# Substitutions in a minibinder against an archaeal nucleoside 2-deoxyribosyltransferase

Target, nucleoside 2-deoxyribosyltransferase: MGKIRKIYVAGPLCTEENRKFLEKIDKICKEFGFDTFLPHKDAGLYKELKDIDRISKRDVEELYICDAMIGVLNGICVGAGTAWEMGYAQALGKKVVGLKTDRKINESISDISAVIAGAVKIVESIDELKKELEQLKEVMD

Starting binder: SLEEAQKILEKVLEFVFEVMENQAKKLENTDDPELKKQIEQEMEFDYAAFFGHHKKLEELMAKQ

Modelled complex:
């Protein structure tokens, strides 16, 4: 019986709006009692090529340690970085929850990708995410 | 084990290849200059993340 204690919070990082949304999700997870890893805050942003090795080492190591992952899928495309992280977490048998709040999933299949939509539970609101967090908290105990 | 490592790599690449193809299709089909610029910026950032993450995974698997 695995306990969920730490959540990896992933998603788009290109814009300030992207980053602020992930910070909101991170805060919600912490309010539910989880530890978190938030890449742009805890490891940093890729600003130069030399940052890639340091940041990726930290991100990959933390994703391996985390018990679950939330992947924000907002935007016109799911990014390759987020997809990599979801695939890795999925392959390791971790709980993966997608969050898409900008459009309904049935109206945005081309934004998400069929493989991700078929493999990962995707919730469409913060309220639905909180319901998932309640269920994960019960496993935590 | 080598079999577990191969399965992890296959799952990761399955997810990544499909989204990269989707990004490329949207870039090809976009005429709006601001949207095209946004997609290109996201792709550049994402490819850096992919390269770094995948290199690290290969390093970890080589230690096995």
């Amino acid at each position: 019986m695995g306990k969920i204690r730490k959540i990896y919070v992933a998603g788009p990082l290109c814009t300030e709006e992207n980053r602020k949304f992930l910070e909101k999700i991170d805060k919600i997870c912490k309010e539910f009692g989880f530890d978190t890893f938030l890449p742009h805050k805890d490891a940093g942003l890729y600003k130069e090529l030399k940052d890639i090795d340091r940041i990726s080492k930290r991100d990959v190591e933390e994703l391996y340690i985390c018990d679950a992952m939330i992947g924000v899928l907002n935007g016109i495309c799911v990014g390759a970085g987020t997809a990599w992280e979801m695939g890795y977490a999925q392959a390791l048998g971790k709980k993966v929850v997608g969050l898409k709040t900008d459009r309904k999933i049935n109206e945005s299949i081309s934004d998400i990708s069929a493989v991700i939509a078929g493999a990962v539970k995707i919730v469409e609101s913060i309220d639905e995410l909180k319901k998932e967090l309640e269920q994960l908290k019960e496993v935590m105990d | 084990s080598l079999e577990e490592a191969q399965k992890i790599l296959e799952k990761v690449l399955e997810f990544v290849f499909e989204v990269m193809e989707n990004q490329a299709k949207k870039l090809e089909n976009t005429d709006d200059p601001e949207l095209k610029k946004q997609i290109e910026q996201e792709m550049e950032f994402d490819y850096a993340a992919f390269f770094g993450h995948h290199k690290k995974l290969e390093e970890l698997m080589a230690k096995q």

Nothing here has been measured; every structure and every effect on binding is a model's prediction.

## Phe15→Tyr/Val19→Asn/Ala49→Met

What verdict would you give Phe15→Tyr/Val19→Asn/Ala49→Met for binding the target?

Neutral; predicted binding is flat. The binder's Tyr15 gains a hydrogen bond to target Gln90 but loses the phenylalanine's contacts with Ala83 and Ala119. Asn19 bonds to the target's Val78 backbone, and Met49 meets target Tyr46 as alanine does. The polar gains may simply offset lost packing. The starting binder remains the working design.

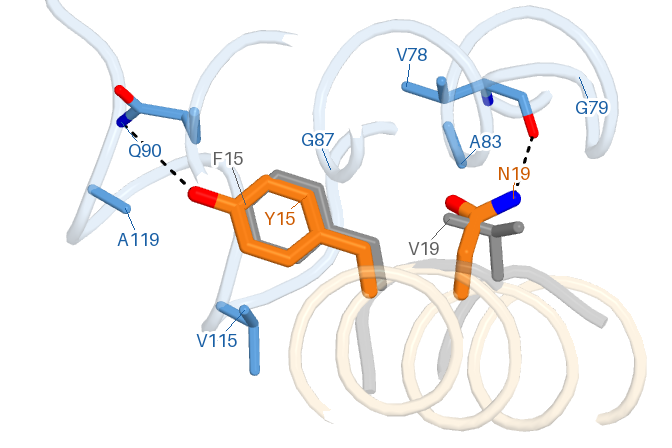
Phe15→Tyr/Val19→Asn near target Val78, Ala83 and Gln90, with old side chains gray, new ones orange and target residues blue. Each close-up shows one of several predicted models, with close polar atoms joined by dashes; the text counts only contacts that most of the models share.

## Gln41→Val/Glu42→Gln/Asp46→Leu

Where does Gln41→Val/Glu42→Gln/Asp46→Leu belong: stronger binder, weaker binder or no change?

Much weaker binder, by prediction, and it is dropped. The model cannot place this variant reliably, so its contacts are unknown. In the working design, binder residues 41 and 42 lie by target Cys14, while Asp46 hydrogen-bonds to the target's Ala80 backbone. Leucine's side chain cannot make that bond, which is one plausible cause.

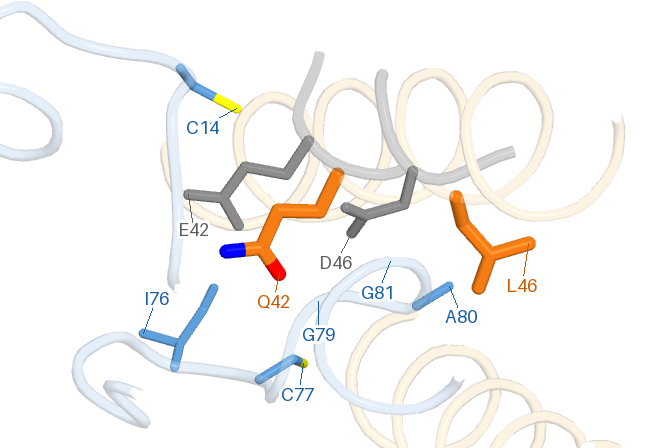
Glu42→Gln/Asp46→Leu beside target Cys14, Gly79, Ala80 and Gly81.

## Glu18→Leu/Ala48→Tyr/His54→Leu

Weaker or stronger: the binder with Glu18→Leu/Ala48→Tyr/His54→Leu?

Far weaker in the model, again without a trustworthy bound structure, so it is set aside. The leucines remove hydrogen-bonding groups: the binder's Glu18 engages target Ser113 and the backbone of Ala114 and Val115, and His54 engages target Trp84. Tyr48 also adds bulk where alanine meets target Ile52. Any of these could be responsible.

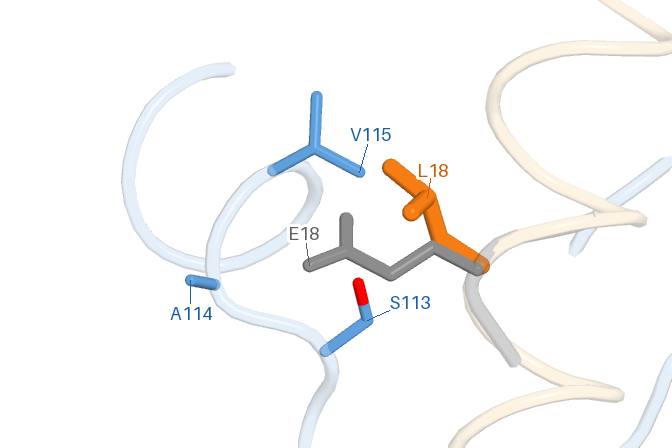
Glu18→Leu beside target Ser113, Ala114 and Val115.

## Glu18→Asp/Lys26→Phe

How would Glu18→Asp/Lys26→Phe change the interaction with the target?

It is predicted to strengthen it, and this variant becomes the working design. The binder's Asp18 keeps glutamate's hydrogen bonds with a shorter, less flexible side chain. Phe26 gives up lysine's hydrogen bonds and its salt bridge to target Asp111, lying instead against Ile76, Cys77 and Ile109. That greasy patch may suit a ring, though the substitutions are not tested separately.

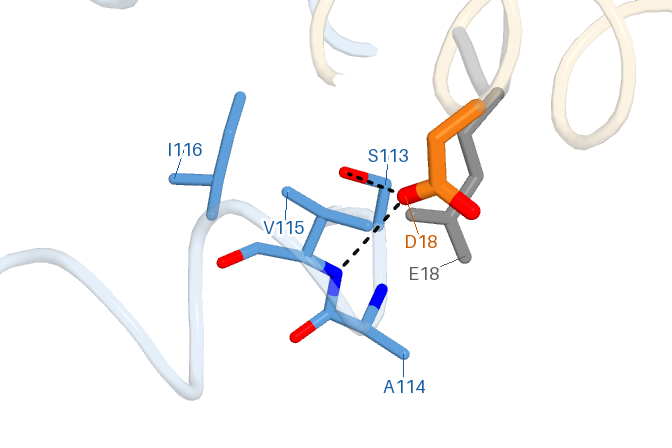
Glu18→Asp at the target stretch from Ser113 to Ile116.

## Gln23→Arg/Ile39→Leu/Lys56→Gln

Does Gln23→Arg/Ile39→Leu/Lys56→Gln make a worse binder than the working design?

No, it is expected to bind about the same, and the working design stays. The binder's Arg23 only grazes target Cys77, and Leu39 meets Ile76 as isoleucine does. Gln56 retains contact with target Lys57 and Val60, while the binder's neighboring Lys55 picks up a salt bridge to target Asp53. Little changes overall.

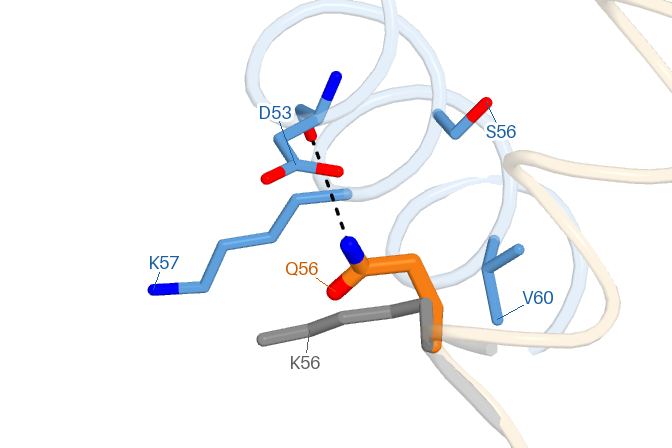
Lys56→Gln among target Asp53, Ser56, Lys57 and Val60.

## Val12→Ala/Val16→Ala/Gln23→Arg

What happens to binding if we go with Val12→Ala/Val16→Ala/Gln23→Arg?

It improves in the prediction, and all three are carried forward. Both binder alanines still reach target Trp84, and Arg23 rests against Cys77. Elsewhere, binder Asp46 gains hydrogen bonds to the target's Ala80 and Gly81 backbone. Smaller, helix-favoring side chains may let the binder settle better around Trp84. Arg23 also appears in the preceding neutral variant, which hints that the alanines matter more.

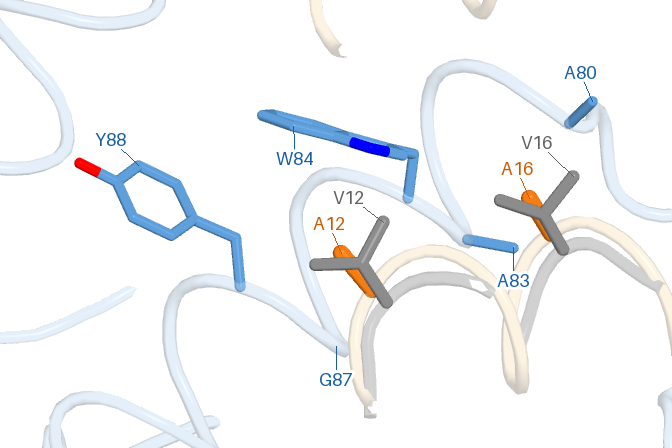
Val12→Ala/Val16→Ala facing target Ala83, Trp84 and Tyr88.

## Val19→Ala/Phe45→Gln/Gly52→Ala

What is the verdict on Val19→Ala/Phe45→Gln/Gly52→Ala?

Favorable; predicted binding goes up, making this the working design. The contacts do not readily explain it. The binder's Ala19 only brushes target Val78, Ala80 and Ala83, where valine sits firmly, and Gln45 loses phenylalanine's contact with target Tyr46. Ala52, like glycine, makes little contact. Alanine favors helices more than valine or glycine does, so steadier binder helices are one possibility.

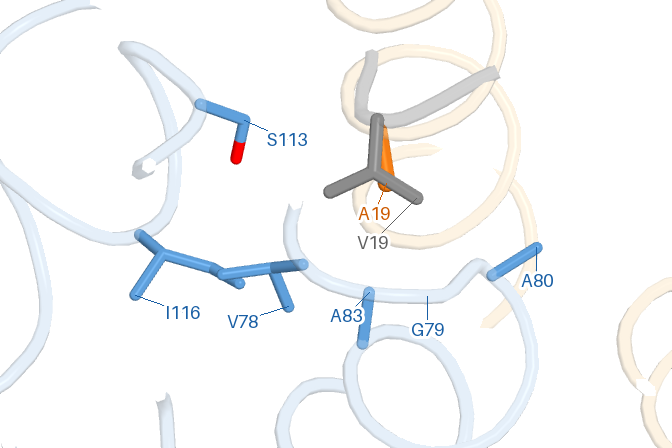
Val19→Ala near target Val78, Gly79, Ala80 and Ala83.

## Phe26→Lys/Ala49→Asp/Leu60→Phe

Which bin fits Phe26→Lys/Ala49→Asp/Leu60→Phe: stronger, weaker or unchanged?

Weaker, the model says, so it is not kept. The binder's Lys26 recovers its hydrogen bonds and salt bridge to target Asp111, but sits near the like-charged Arg103. Asp49 brings a charge close to target Tyr46 and Gly81 without a bonding partner, and Phe60 extends to Glu61 and Tyr64. Unfavorably placed charges may outweigh the added contacts.

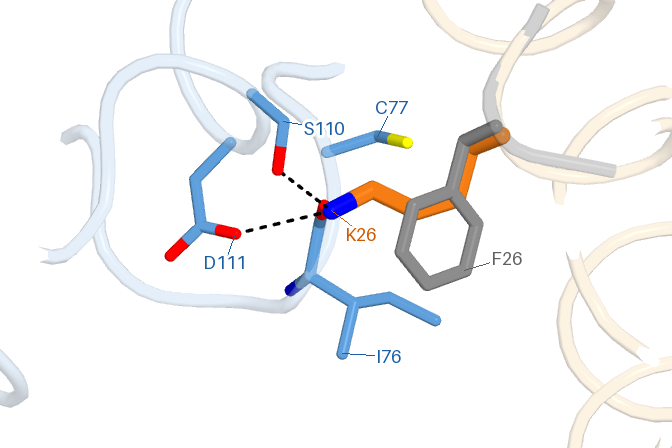
Phe26→Lys beside target Ile76, Cys77, Ser110 and Asp111.

## Ile39→Leu/His54→Asn/Lys56→Gln

Is the binder weaker or stronger with Ile39→Leu/His54→Asn/Lys56→Gln?

Weaker, as modelled, and the working design stands. The binder's Leu39 finds target Cys77. Asn54 preserves the hydrogen bond to target Trp84 but lacks histidine's ring contact. Gln56 forfeits the salt bridge that Lys56 now makes with target Asp53. That bridge is absent from the earlier working design, which may be why Gln56 is tolerated there.

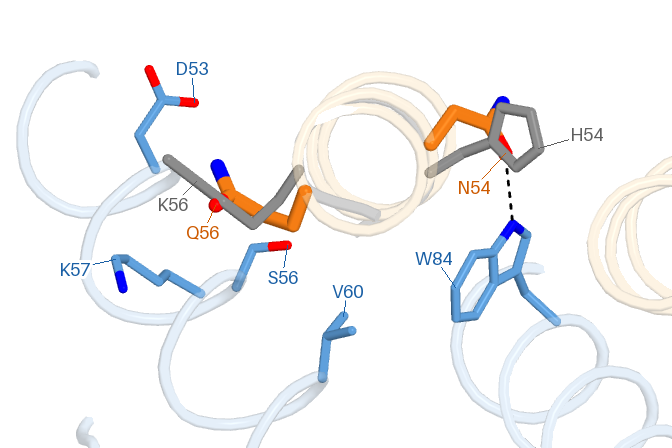
His54→Asn/Lys56→Gln near target Asp53, Val60 and Trp84.

## Lys11→Ala/Ile39→Arg/Asp46→Ser

What would Lys11→Ala/Ile39→Arg/Asp46→Ser do to the interaction?

It would weaken it sharply, according to the model, and the variant is discarded. The binder's Ala11 scarcely reaches target Gly87 and Ala91, which lysine covers, and Arg39 puts a charge against the nonpolar Ile76. Ser46 keeps the bonds to the target's Ala80 and Gly81 backbone, but a neutral hydroxyl may hold such a site less well than a carboxylate.

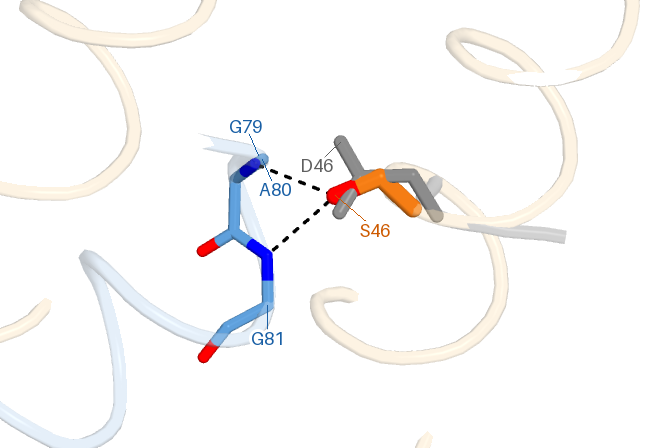
Asp46→Ser at target Gly79, Ala80 and Gly81.

## Phe26→Tyr/Ala52→Ser/Leu60→Lys

Is the binder worse after Phe26→Tyr/Ala52→Ser/Leu60→Lys than the working design is?

No, computed binding is about the same, so nothing is carried forward. The binder's Tyr26 covers target Ile76 and Cys77 just as phenylalanine does, suggesting either ring will serve. Ser52 adds hydrogen bonds to target Ser56 and the Ile52 backbone, while Lys60 trades target Val60 for Tyr64. These changes may be minor or may cancel.

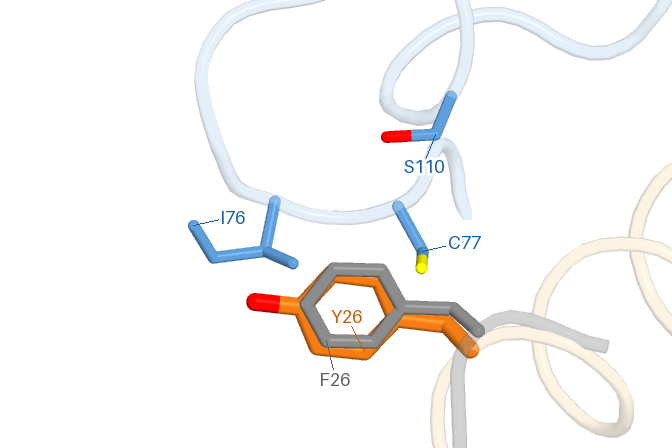
Phe26→Tyr beside target Ile76, Cys77 and Ser110.

## His54→Asn/Lys56→Gln

What happens to binding with His54→Asn/Lys56→Gln alone?

Predicted binding gets much weaker, and the pair is rejected. The ring contact with target Trp84 and the salt bridge to target Asp53 disappear again, and binder Tyr47 and Phe50 also slip off target Ala80. The same pair does less harm alongside Ile39→Leu, so that leucine appears to cushion the loss, perhaps through its contact with target Cys77.

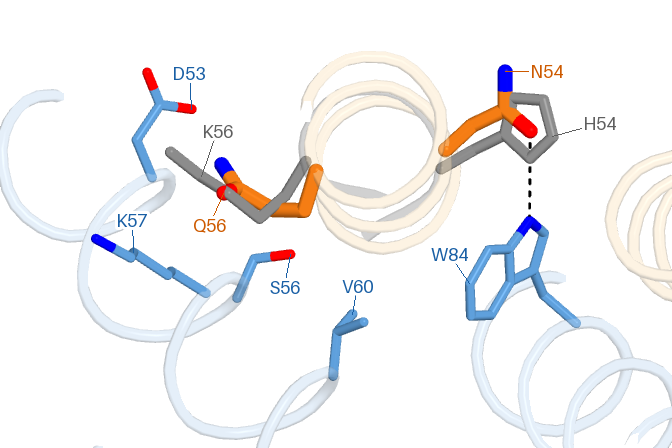
His54→Asn/Lys56→Gln with target Asp53, Ser56, Lys57 and Trp84.

## Ala19→Pro/Ile39→Phe/Phe50→Val

How would you judge Ala19→Pro/Ile39→Phe/Phe50→Val for binding?

Very unfavorable; predicted binding falls steeply, and the working design is unchanged. The binder's Pro19 and Phe39 make firmer target contacts than their predecessors, and Val50 still reaches target Ala80 and Trp84. Proline, however, disrupts a helix's backbone hydrogen bonding. Neighboring Asp18 loses its bonds to the target's Ala114 and Val115 backbone, consistent with a distorted first helix.

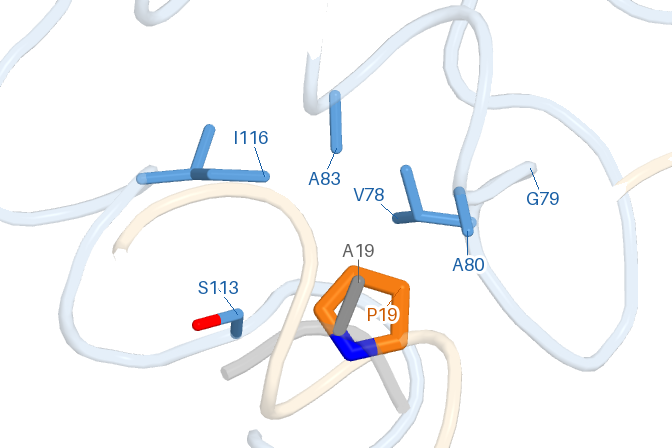
Ala19→Pro near target Val78, Ala80, Ala83 and Ser113.

## Phe15→Glu/Tyr47→Asn/Ala52→Val

Stronger binder, weaker binder or no change: where does Phe15→Glu/Tyr47→Asn/Ala52→Val fall?

A far weaker binder is predicted, and it goes no further. The binder's Phe15 fills a pocket lined by target Ala83, Met86, Gly87, Val115, Ile116 and Ala119. Glu15 abandons much of this nonpolar surface and bonds to Ser113, which binder Asp18 releases. Asn47 loses target Ala80, while Val52 gains firmer contact with Ile52. Putting a charge in the pocket is the likeliest cost.

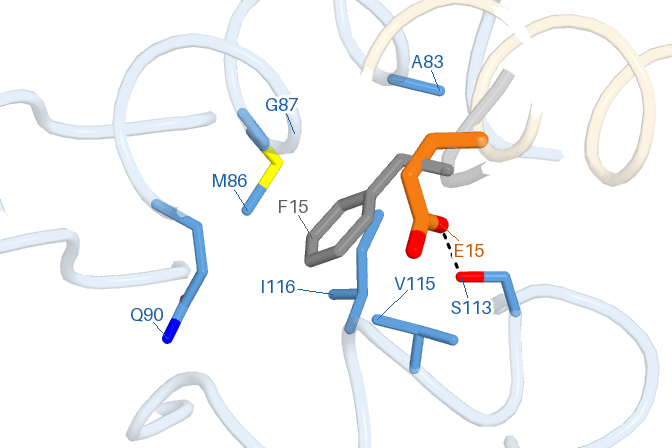
Phe15→Glu among target Ala83, Met86, Ser113 and Ile116.

## Ala12→Met/Phe26→Met/Ala49→Val

Weaker or stronger: the variant carrying Ala12→Met/Phe26→Met/Ala49→Val?

Much weaker in the prediction, so it is left behind. Each new binder residue gains contact: Met12 with target Gly87, Met26 with Ser110 and Val49 with Tyr46. These gains do not explain the drop. Extra bulk may shift the helices, since binder His53 loses its bond to target Asp59 and Lys56 leaves Val60. The ring at position 26 is gone too.

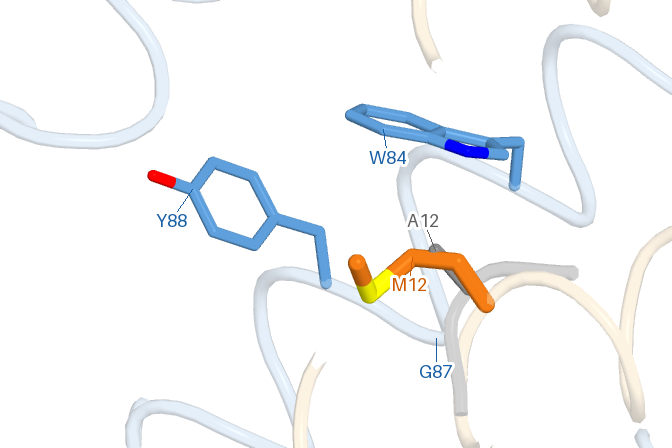
Ala12→Met against target Trp84, Gly87 and Tyr88.

## Ile8→Phe/Tyr47→Asp/Leu57→Lys

How would Ile8→Phe/Tyr47→Asp/Leu57→Lys affect the interaction?

It is expected to weaken it greatly, and it is not adopted. The binder's Phe8 adds target Leu92 to isoleucine's contacts, but Lys57 loses leucine's hold on Val60, Trp84 and Tyr88. Asp47 hardly reaches target Ala80, and neighboring Asp46 loses its backbone bond there. Charges seem poor replacements on these nonpolar surfaces.

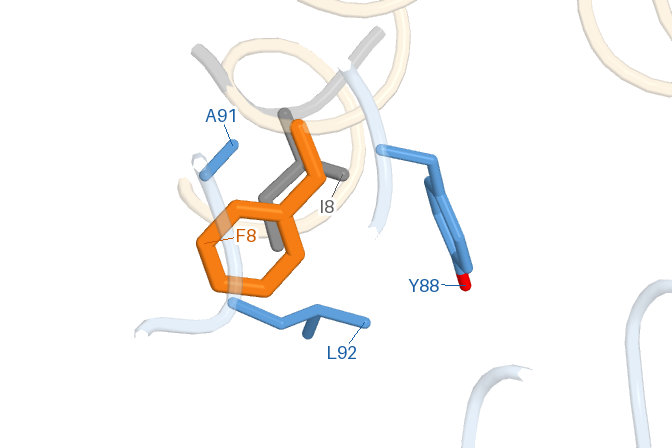
Ile8→Phe near target Tyr88, Ala91 and Leu92.

## Ile8→Met/Lys11→His/Phe50→His

Does Ile8→Met/Lys11→His/Phe50→His leave the binder worse than the working design?

Yes, it is predicted to bind worse, and the working design is retained. The binder's Met8 exchanges target Tyr88 for Leu92, and His11 adds a hydrogen bond to Gln90. His50 keeps phenylalanine's contacts with target Ala80 and Trp84 but is more polar. The cost may lie there or in the lost Tyr88 contact.

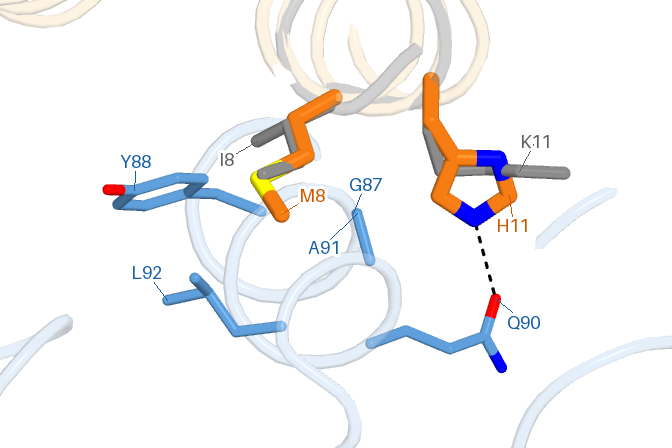
Ile8→Met/Lys11→His near target Tyr88, Gln90, Ala91 and Leu92.

## The best design

Final binder: SLEEAQKILEKALEFAFDAMENRAKFLENTDDPELKKQIEQEMEQDYAAFFAHHKKLEELMAKQ

It combines Glu18→Asp/Lys26→Phe, Val12→Ala/Val16→Ala/Gln23→Arg and Val19→Ala/Phe45→Gln/Gly52→Ala. Its interface is modelled with confidence, and it is predicted to bind far better than the starting binder.

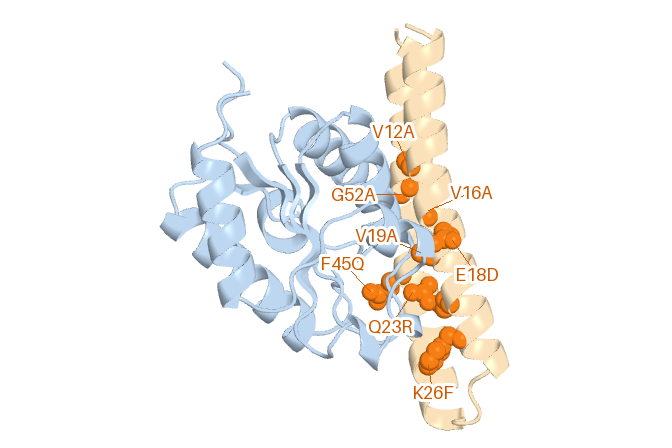
The final complex, with the target pale blue, the binder pale orange and side chains that differ from the start as orange spheres.

## What this target wants

Because substitutions come in groups, preferences at single positions are inferences. The predictions favor a nonpolar core on the target's Ala80–Ala91 helix: binder Phe15 in the pocket by Met86 and Ile116, Phe50 against Trp84, and Leu57 and Ile8 against Tyr88. They favor alanine at binder positions 12, 16 and 19, and an aromatic ring at 26 over target Ile76 and Cys77.

Around that core, they favor carboxylates at binder positions 18 and 46, bonded to the target backbone at Ala114–Val115 and Ala80–Gly81 respectively. They also favor keeping binder His54 against target Trp84 and Lys56 paired with target Asp53.

They disfavor charges on the nonpolar patches, proline within the first helix, added bulk at the small positions, and the loss of either carboxylate. Extra contacts alone are no sign of stronger predicted binding.